Target, an arthropod NTF2-related export protein: MSLNPQYEEIGKGFVQQYYAIFDDPVNRENVVHFYSATDSFMTFEGRQIQGAPKILEKVQSLSFQKISIVITTVDSQPTFDGGVLISVLGRLKCDDDPPHSFSQIFLLKPNGGSFLVAHDIFRLNIHNSA

Starting design, a 67-residue minibinder: MTRKELRKLIKEGKAKRIKDYIYYYKIEGDHYLQLLFVGDNDDDVFLSFNIKIKKNPEKIIEKIKKQ

Predicted starting complex, target first:
């Protein structure tokens, strides 16, 4: 598959959907449906997590916190296998804590006329992360 | 779904565009969000992500609109 000419729209729309769902505690776990049991790999604050079931466990471990997310920048690139590489900068606020900057990278892979998140890298952008 | 199918759902009041290429629709009491690719032909398939929303789709829709 060649470069997808719709990469900008796909990247922007994905980010809008993902974070709108993730930001809502009732629907947050539904982000698991962006991932695959066999083809998804997440790195969360340096910890390696493979497959949608384990990724769901990670997302559920966060569900006890109020989270407010504001996206500041989204960059998208088409990949040579028809996917979309997405770089996200934003801020998140957990409960009454001060907001923290974060970076997140998604690689969307074509799958049966749709996409799945093949790679997901999340990092808080703080120098003394605890 | 195809472009023609999407137009039919919108005409029937069963779907609406939220922002850009993101559509909301309701089928048999269930709420869905779908990101669609833009195609030039009526038979083009507009598929990318189709996510079922458990509750309160209005909050999700408003968040998307604000981004």
């Amino acid at each position: 598959m060649s470069l997808n000419p719709q990469y900008e729209e796909i990247g922007k729309g994905f980010v809008q959907q993902y974070y709108a769902i993730f930001d809502d505690p009732v629907n947050r776990e539904n982000v698991v449906h962006f991932y695959s049991a066999t083809d998804s790999f997440m790195t969360f604050e340096g910890r390696q997590i493979q497959g949608a079931p384990k990724i769901l466990e990670k997302v559920q471990s966060l569900s006890f916190q109020k989270i407010s997310i504001v996206i500041t920048t989204v960059d998208s690139q088409p990949t040579f296998d028809g996917g979309v590489l997405i770089s996200v900068l934003g801020r998140l606020k957990c409960d009454d804590d001060p907001p923290h900057s974060f970076s997140q990278i998604f690689l969307l892979k074509p799958n049966g006329g749709s996409f799945l998140v093949a790679h997901d890298i999340f990092r808080l952008n703080i120098h003394n992360s605890a | 779904m195809t472009r023609k199918e999407l137009r039919k759902l919108i005409k029937e009041g069963k779907a609406k565009r939220i922002k850009d290429y993101i559509y909301y629709y309701k089928i048999e009491g269930d709420h869905y969000l779908q990101l669609l690719f833009v195609g030039d032909n009526d038979d083009d398939v507009f598929l990318s992500f189709n996510i079922k929303i458990k509750k309160n789709p209005e909050k999700i829709i408003e968040k998307i609109k604000k981004q």

The site combined a helical surface of the target with the edge of a β-strand. The binder's fourth strand paired with the backbone of target F115 and laid side chains over a hydrophobic patch formed by target F14, I21, F34, L108 and F115. Polar target residues, including K12, Q16, Q17, D23 and N27, lay alongside. All structures and binding effects described here were predicted by computation, and none was measured in an experiment. Each variant was built on, and compared with, the best design so far, called the incumbent.

The first mutation was K19→R, at a first-strand lysine that only grazed target Q16. For binding, it was predicted to be neutral, and the starting design stayed. The arginine lay near the like charge of target K12, so it probably had little to offer over lysine.

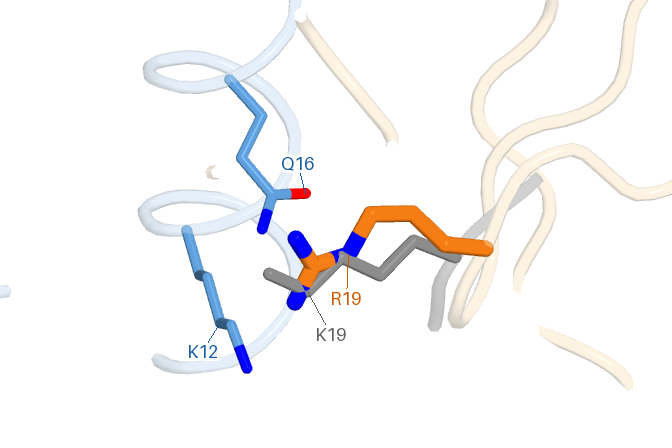
K19→R beside target K12 and Q16, with the old side chain in gray, the new one in orange and target residues in blue. In every panel, a dashed line is a polar contact in that particular model; the description keeps to bonds found in a majority of the models.

Q34→V/S48→V replaced two polar strand residues. Q34 had brushed target Q17, while S48 had hydrogen-bonded through its backbone to target S114 and F115. The variant greatly improved predicted binding and became the incumbent. V48 kept those bonds and added packing against target I10 and F115, which binder F46 now reached too, whereas V34 still only brushed Q17. Valine suits β-strands, and at position 48 it plausibly added a hydrophobic cover to the strand pairing, though neither mutation was tested alone.

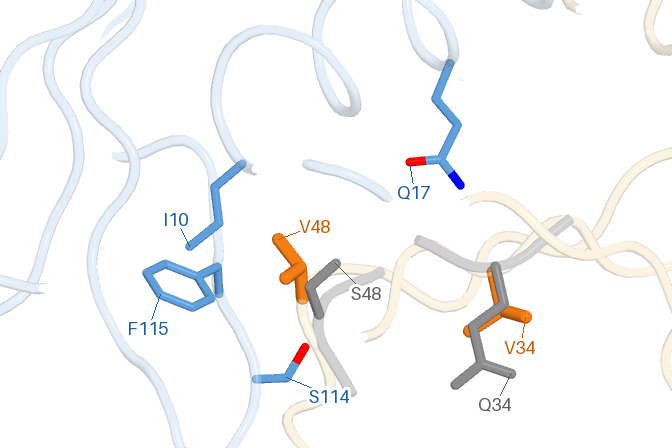
S48→V and Q34→V with target I10, Q17, S114 and F115.

In L33→M/F37→Y/I53→T, the leucine had contacted target Q17 and I21, the phenylalanine target Q6, E9 and I10, and the isoleucine target I21. The result was predicted to be a far poorer binder and was discarded. It could not be placed reliably on the target, so no contacts revealed which change was responsible.

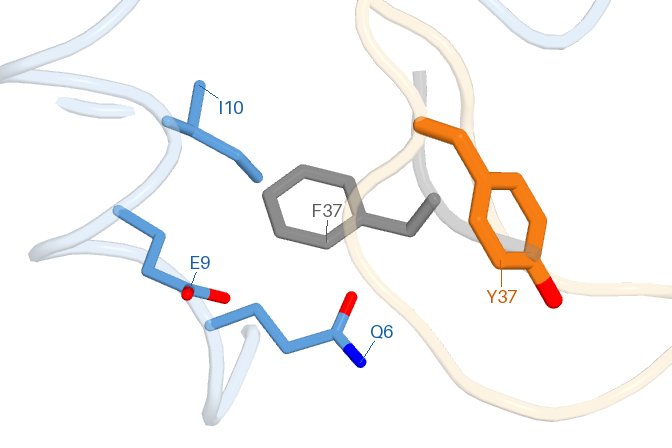
F37→Y with target Q6, E9 and I10.

N41→S/I61→V altered the third strand and second helix, at residues with no lasting target contact. The pair was computed to be detrimental and was dropped. Neither new residue engaged the target, leaving the loss unexplained.

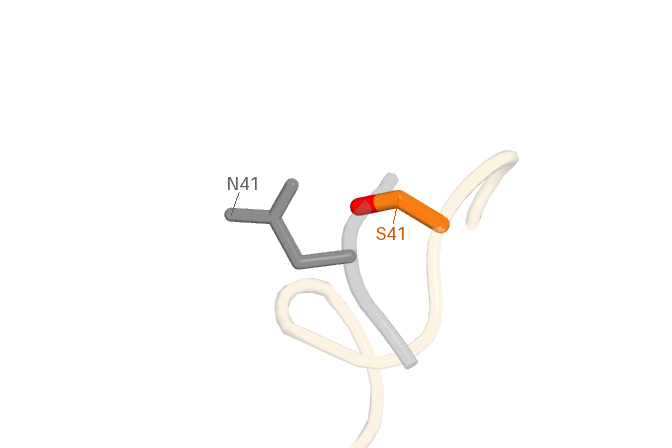
N41→S, with no target residue near enough to draw.

A15→V/K55→G/K66→R changed three loop residues, of which only K55 had touched the target, lightly, at N27. This variant improved modelled binding, and all three mutations were carried forward. None of the new residues made a steady contact, but the backbone hydrogen bond to target Q17 passed from binder L33 to V34. The loops may have let the third strand settle differently, although no single mutation could be credited.

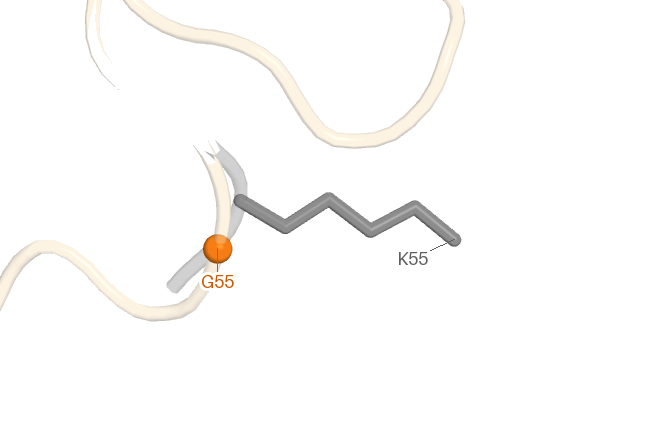
K55→G, with no target residue within drawing range.

Y21→H exchanged a loop ring that rested on target E9. Predicted binding was essentially unchanged, so tyrosine stayed. Histidine kept the packing and added a hydrogen bond to E9, which perhaps gained little because it had to compete with water.

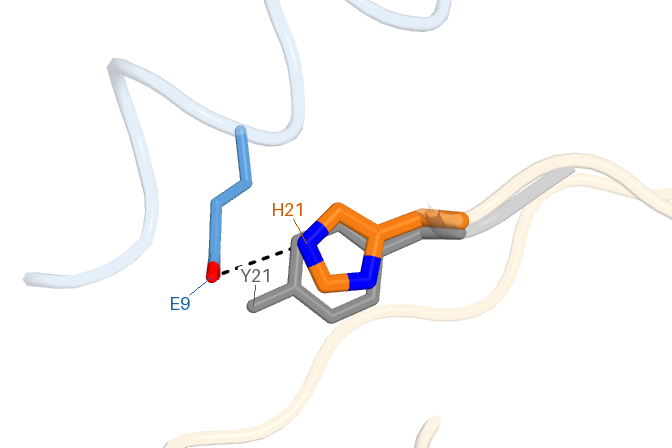
Y21→H next to target E9.

I53→T/K63→V came next. I53 had packed against target I21 and N27. K63, in the second helix, had lain against target A20, formed a salt bridge with D23 and hydrogen-bonded to the backbone of I69. The combination was predicted to be detrimental and was not kept. T53 only skimmed target N27 and N30, and V63 retained just the A20 contact. Either the lost hydrophobic packing or the lost charge pair could have been responsible.

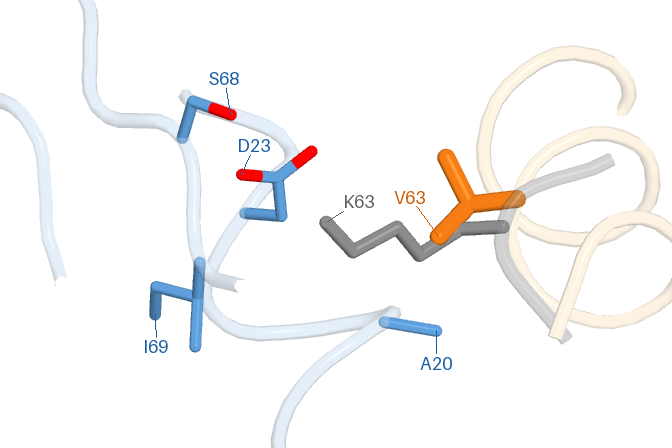
K63→V with target A20, D23, S68 and I69.

I51→K changed a fourth-strand residue seated among target I21, H33 and F34. It sharply reduced predicted binding, and isoleucine was retained. No dependable bound arrangement emerged. The likely reason was the cost of stripping water from a charged group to put it on a largely nonpolar patch.

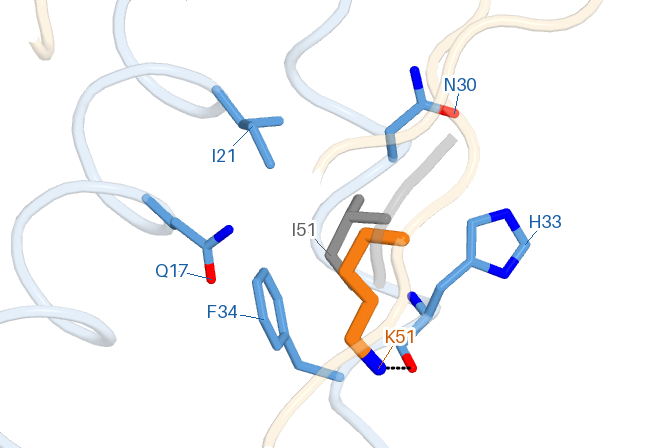
I51→K with target I21, H33, F34 and their neighbours.

F49→Q/I53→K lay on the same strand, where F49 had nestled against target F14, F34, L108 and F115, and I53 against target I21 and N27. The variant was predicted to bind far more poorly and was rejected. Its position on the target was uncertain. Two polar side chains presumably suited the hydrophobic patch badly, but their effects could not be separated.

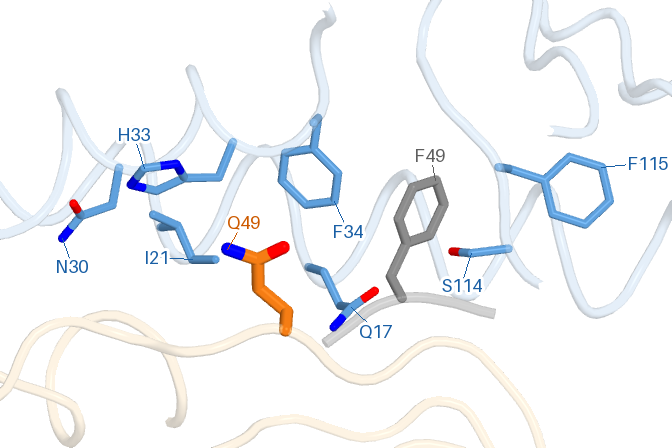
F49→Q laid onto the earlier design's pose, with target residues including I21, F34 and F115.

K63→I replaced only the lysine that contacted target A20, D23 and the I69 backbone. It was computed to be detrimental, and lysine stayed. Isoleucine packed against A20 and D23 but could make neither polar bond. Since the I69 bond had also vanished in the neutral K19→R variant, the salt bridge seemed the more important loss.

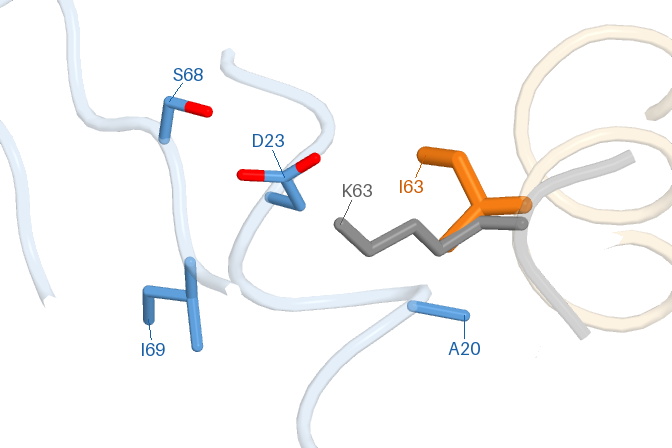
K63→I with target A20, D23, S68 and I69.

L47→Q/I53→S altered a fourth-strand leucine in glancing contact with target G113 and S114, along with the isoleucine on target I21 and N27. Predicted binding fell steeply, and the incumbent stood. The complex could not be modelled with confidence. Serine was probably too small and polar to cover I21, though the change at 47 may have contributed.

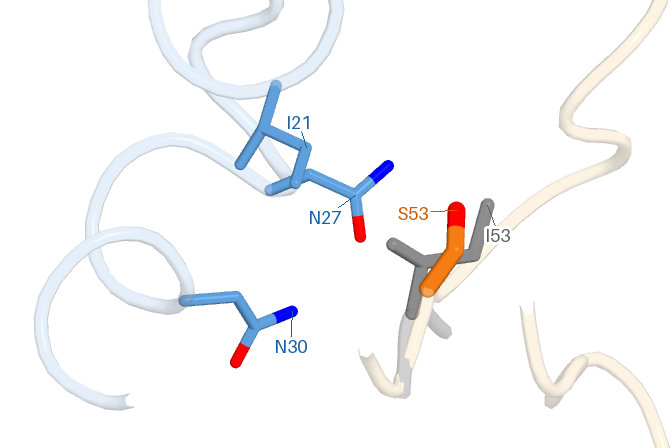
I53→S with target I21, N27 and N30.

F49→W/I53→V/I64→S enlarged the ring on the hydrophobic patch, shortened the side chain on target I21 and N27, and replaced a loop residue lying on target Q16 and A20. This gave a poorer predicted binder, which was set aside. W49 kept the phenylalanine's partners, reached target I10 and hydrogen-bonded to Q17. V53 also kept its partners, while S64 lost target Q16. The smaller side chains may have given up useful packing, or tryptophan may have crowded the site despite its extra contacts.

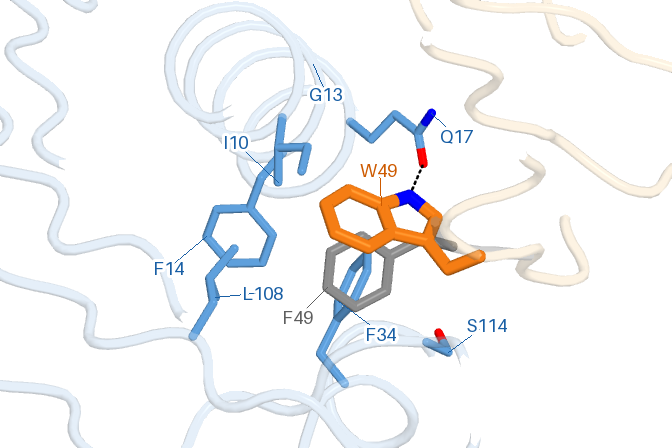
F49→W with target residues including I10, F14, Q17, F34 and L108.

H31→Y changed a third-strand residue that had no lasting target contact. It was predicted to be beneficial and joined the incumbent. Tyrosine made no steady contact either, although binder K52 regained a backbone hydrogen bond to target N30 and binder I60 left target I21. An effect on the binder's own sheet was plausible, but the contacts did not establish a cause.

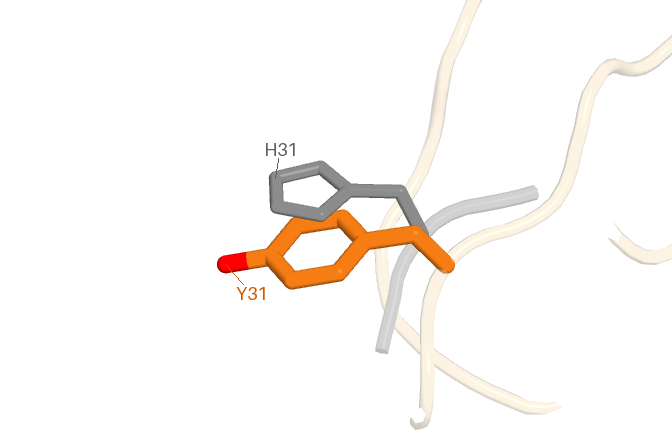
H31→Y, with no target residue close enough to show.

Y21→H was then tried on this new background, where the tyrosine still rested on target E9. Here it reduced predicted binding and was dropped. Histidine packed against E9 without the earlier hydrogen bond, and neighbouring binder D20 lost its salt bridge to target K12. The effect of the mutation apparently depended on the rest of the design.

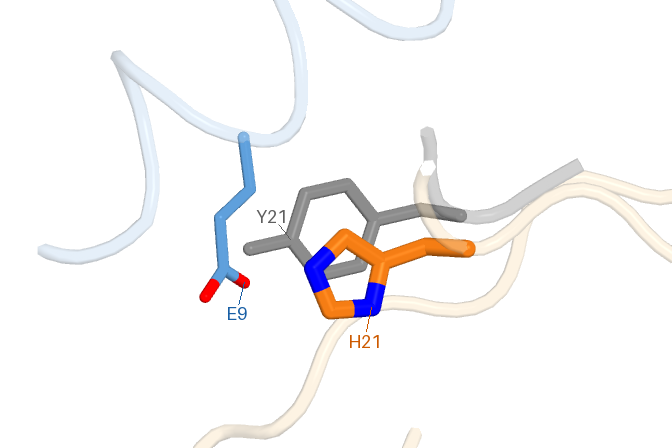
Y21→H with target E9.

D20→Y/L36→M/F49→Y replaced the loop aspartate paired with target K12, a third-strand leucine on target G13 and F14, and the phenylalanine on the hydrophobic patch. The variant was expected to be a much poorer binder and was discarded. Y20 touched K12 without a salt bridge, and M36 lost steady contact. Y49 hydrogen-bonded to the backbone of target F115 but left F14, L108 and L116. Its hydroxyl may have drawn the ring out of place, though all three positions lost something.

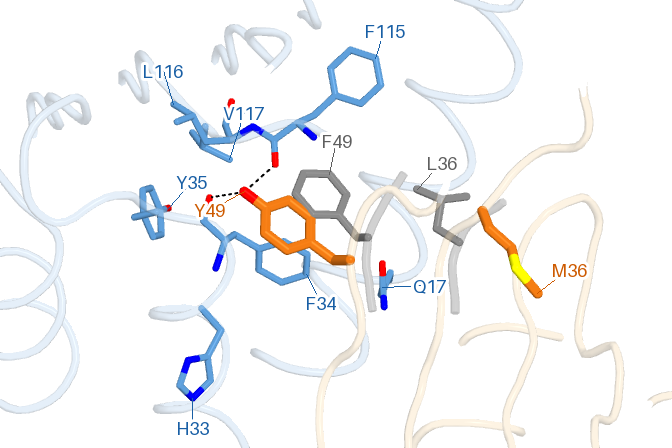
F49→Y and L36→M with target residues including Q17, F34, F115 and L116.

E62→K reversed the charge of a second-helix residue that only brushed target Q16. It was predicted to be strongly detrimental, so glutamate stayed. K62 made no steady contact, the salt bridge from binder D20 to target K12 disappeared, and binder I60 left target D24. The local contacts did not explain so large an effect. One possibility was that another positive charge unsettled an already lysine-rich helix.

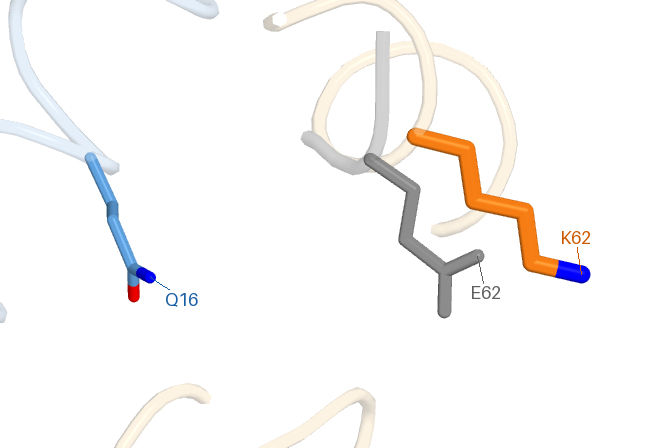
E62→K near target Q16.

In L36→F/D40→M/K54→M, all on strands, the leucine had covered target G13 and F14, the aspartate had grazed target Q6, and the lysine had contacted target V26 and N27. The variant reduced computed binding and was not kept. M40 reached target P5 and M54 kept the backbone bond to N27, but F36 had no steady contact. Both methionine and phenylalanine had now disengaged at 36, suggesting that leucine fitted the surface over G13 better.

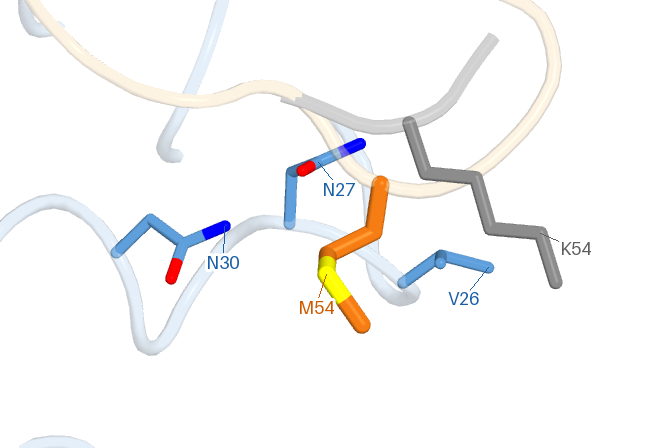
K54→M with target V26, N27 and N30.

Y21→F/D40→G/F46→M changed the ring on target E9, the aspartate near target Q6 and a fourth-strand ring on target F115. It left a poorer predicted binder and was rejected. F21 kept its contact, G40 had none, and M46 traded F115 for target I10. The bridge from binder D20 to target K12 was also lost. That loss, weaker aromatic packing or a flexible glycine in a strand could each have mattered.

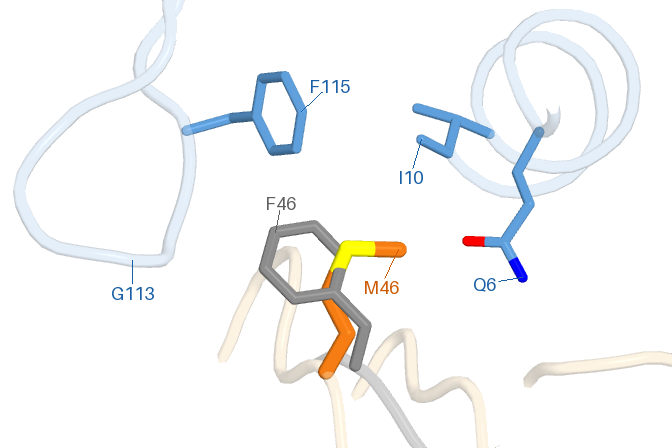
F46→M with target Q6, I10, G113 and F115.

F46→R/I64→M replaced the same ring on target F115 and the loop isoleucine that packed against target Y19, A20, D23 and I69, with a backbone bond to Q16. The pair was predicted to be detrimental and was dropped. R46 merely skimmed target Q6, M64 lost target I69 and the Q16 bond, and the salt bridge to target K12 again broke. Both replacements at 46 had given up F115, consistent with a preference for an aromatic ring, though neither was isolated.

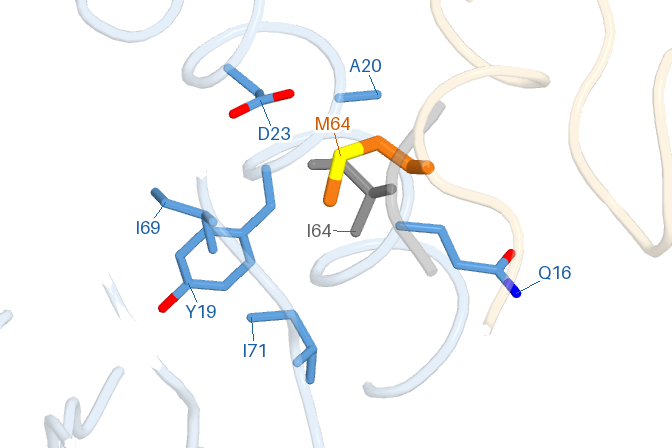
I64→M with target Q16, Y19, A20, D23, I69 and I71.

The best design overall carried A15→V/H31→Y/Q34→V/S48→V/K55→G/K66→R. It was predicted to bind far better than the start, with a confidently modelled interface.

Final design: MTRKELRKLIKEGKVKRIKDYIYYYKIEGDYYLVLLFVGDNDDDVFLVFNIKIKGNPEKIIEKIKRQ

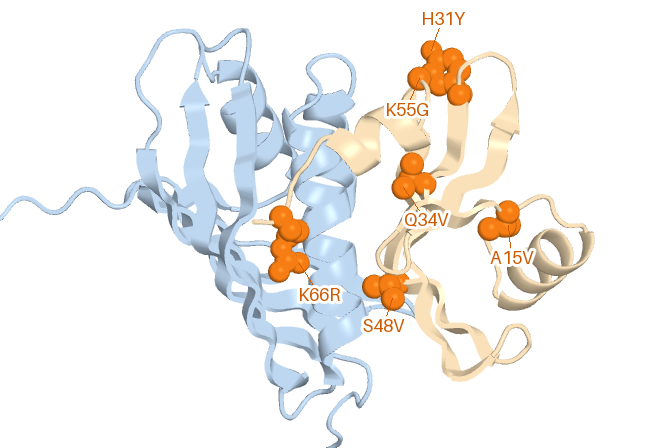
The final complex, with the target in pale blue, the binder in pale orange and side chains that differ from the start as orange spheres.

The predictions favored a binder strand that paired with the target backbone at S114 and F115 and carried hydrophobic side chains along the site. That meant valine at 48 against target I10 and F115, phenylalanine at 49 among target F14, F34 and L108, and isoleucines at 51 and 53 over target I21. Binder F46 on target F115 and binder L36 on target G13 and F14 extended this surface, while binder I64 covered target Y19 and A20. Of these positions only 51 was tested alone, so the other preferences were inferred from combined mutations.

Around that core, the predictions favored complementary charges, with lysine at 63 for target D23 and probably aspartate at 20 for target K12, a pairing lost in several poorer variants. They also favored tyrosine at 31 and glutamate at 62, although neither had much direct contact with the target. They argued against putting polar or charged side chains on the hydrophobic patch, exchanging a salt bridge for nonpolar packing, reversing the charge at 62 and, less certainly, enlarging the ring at 49 or giving it a hydroxyl.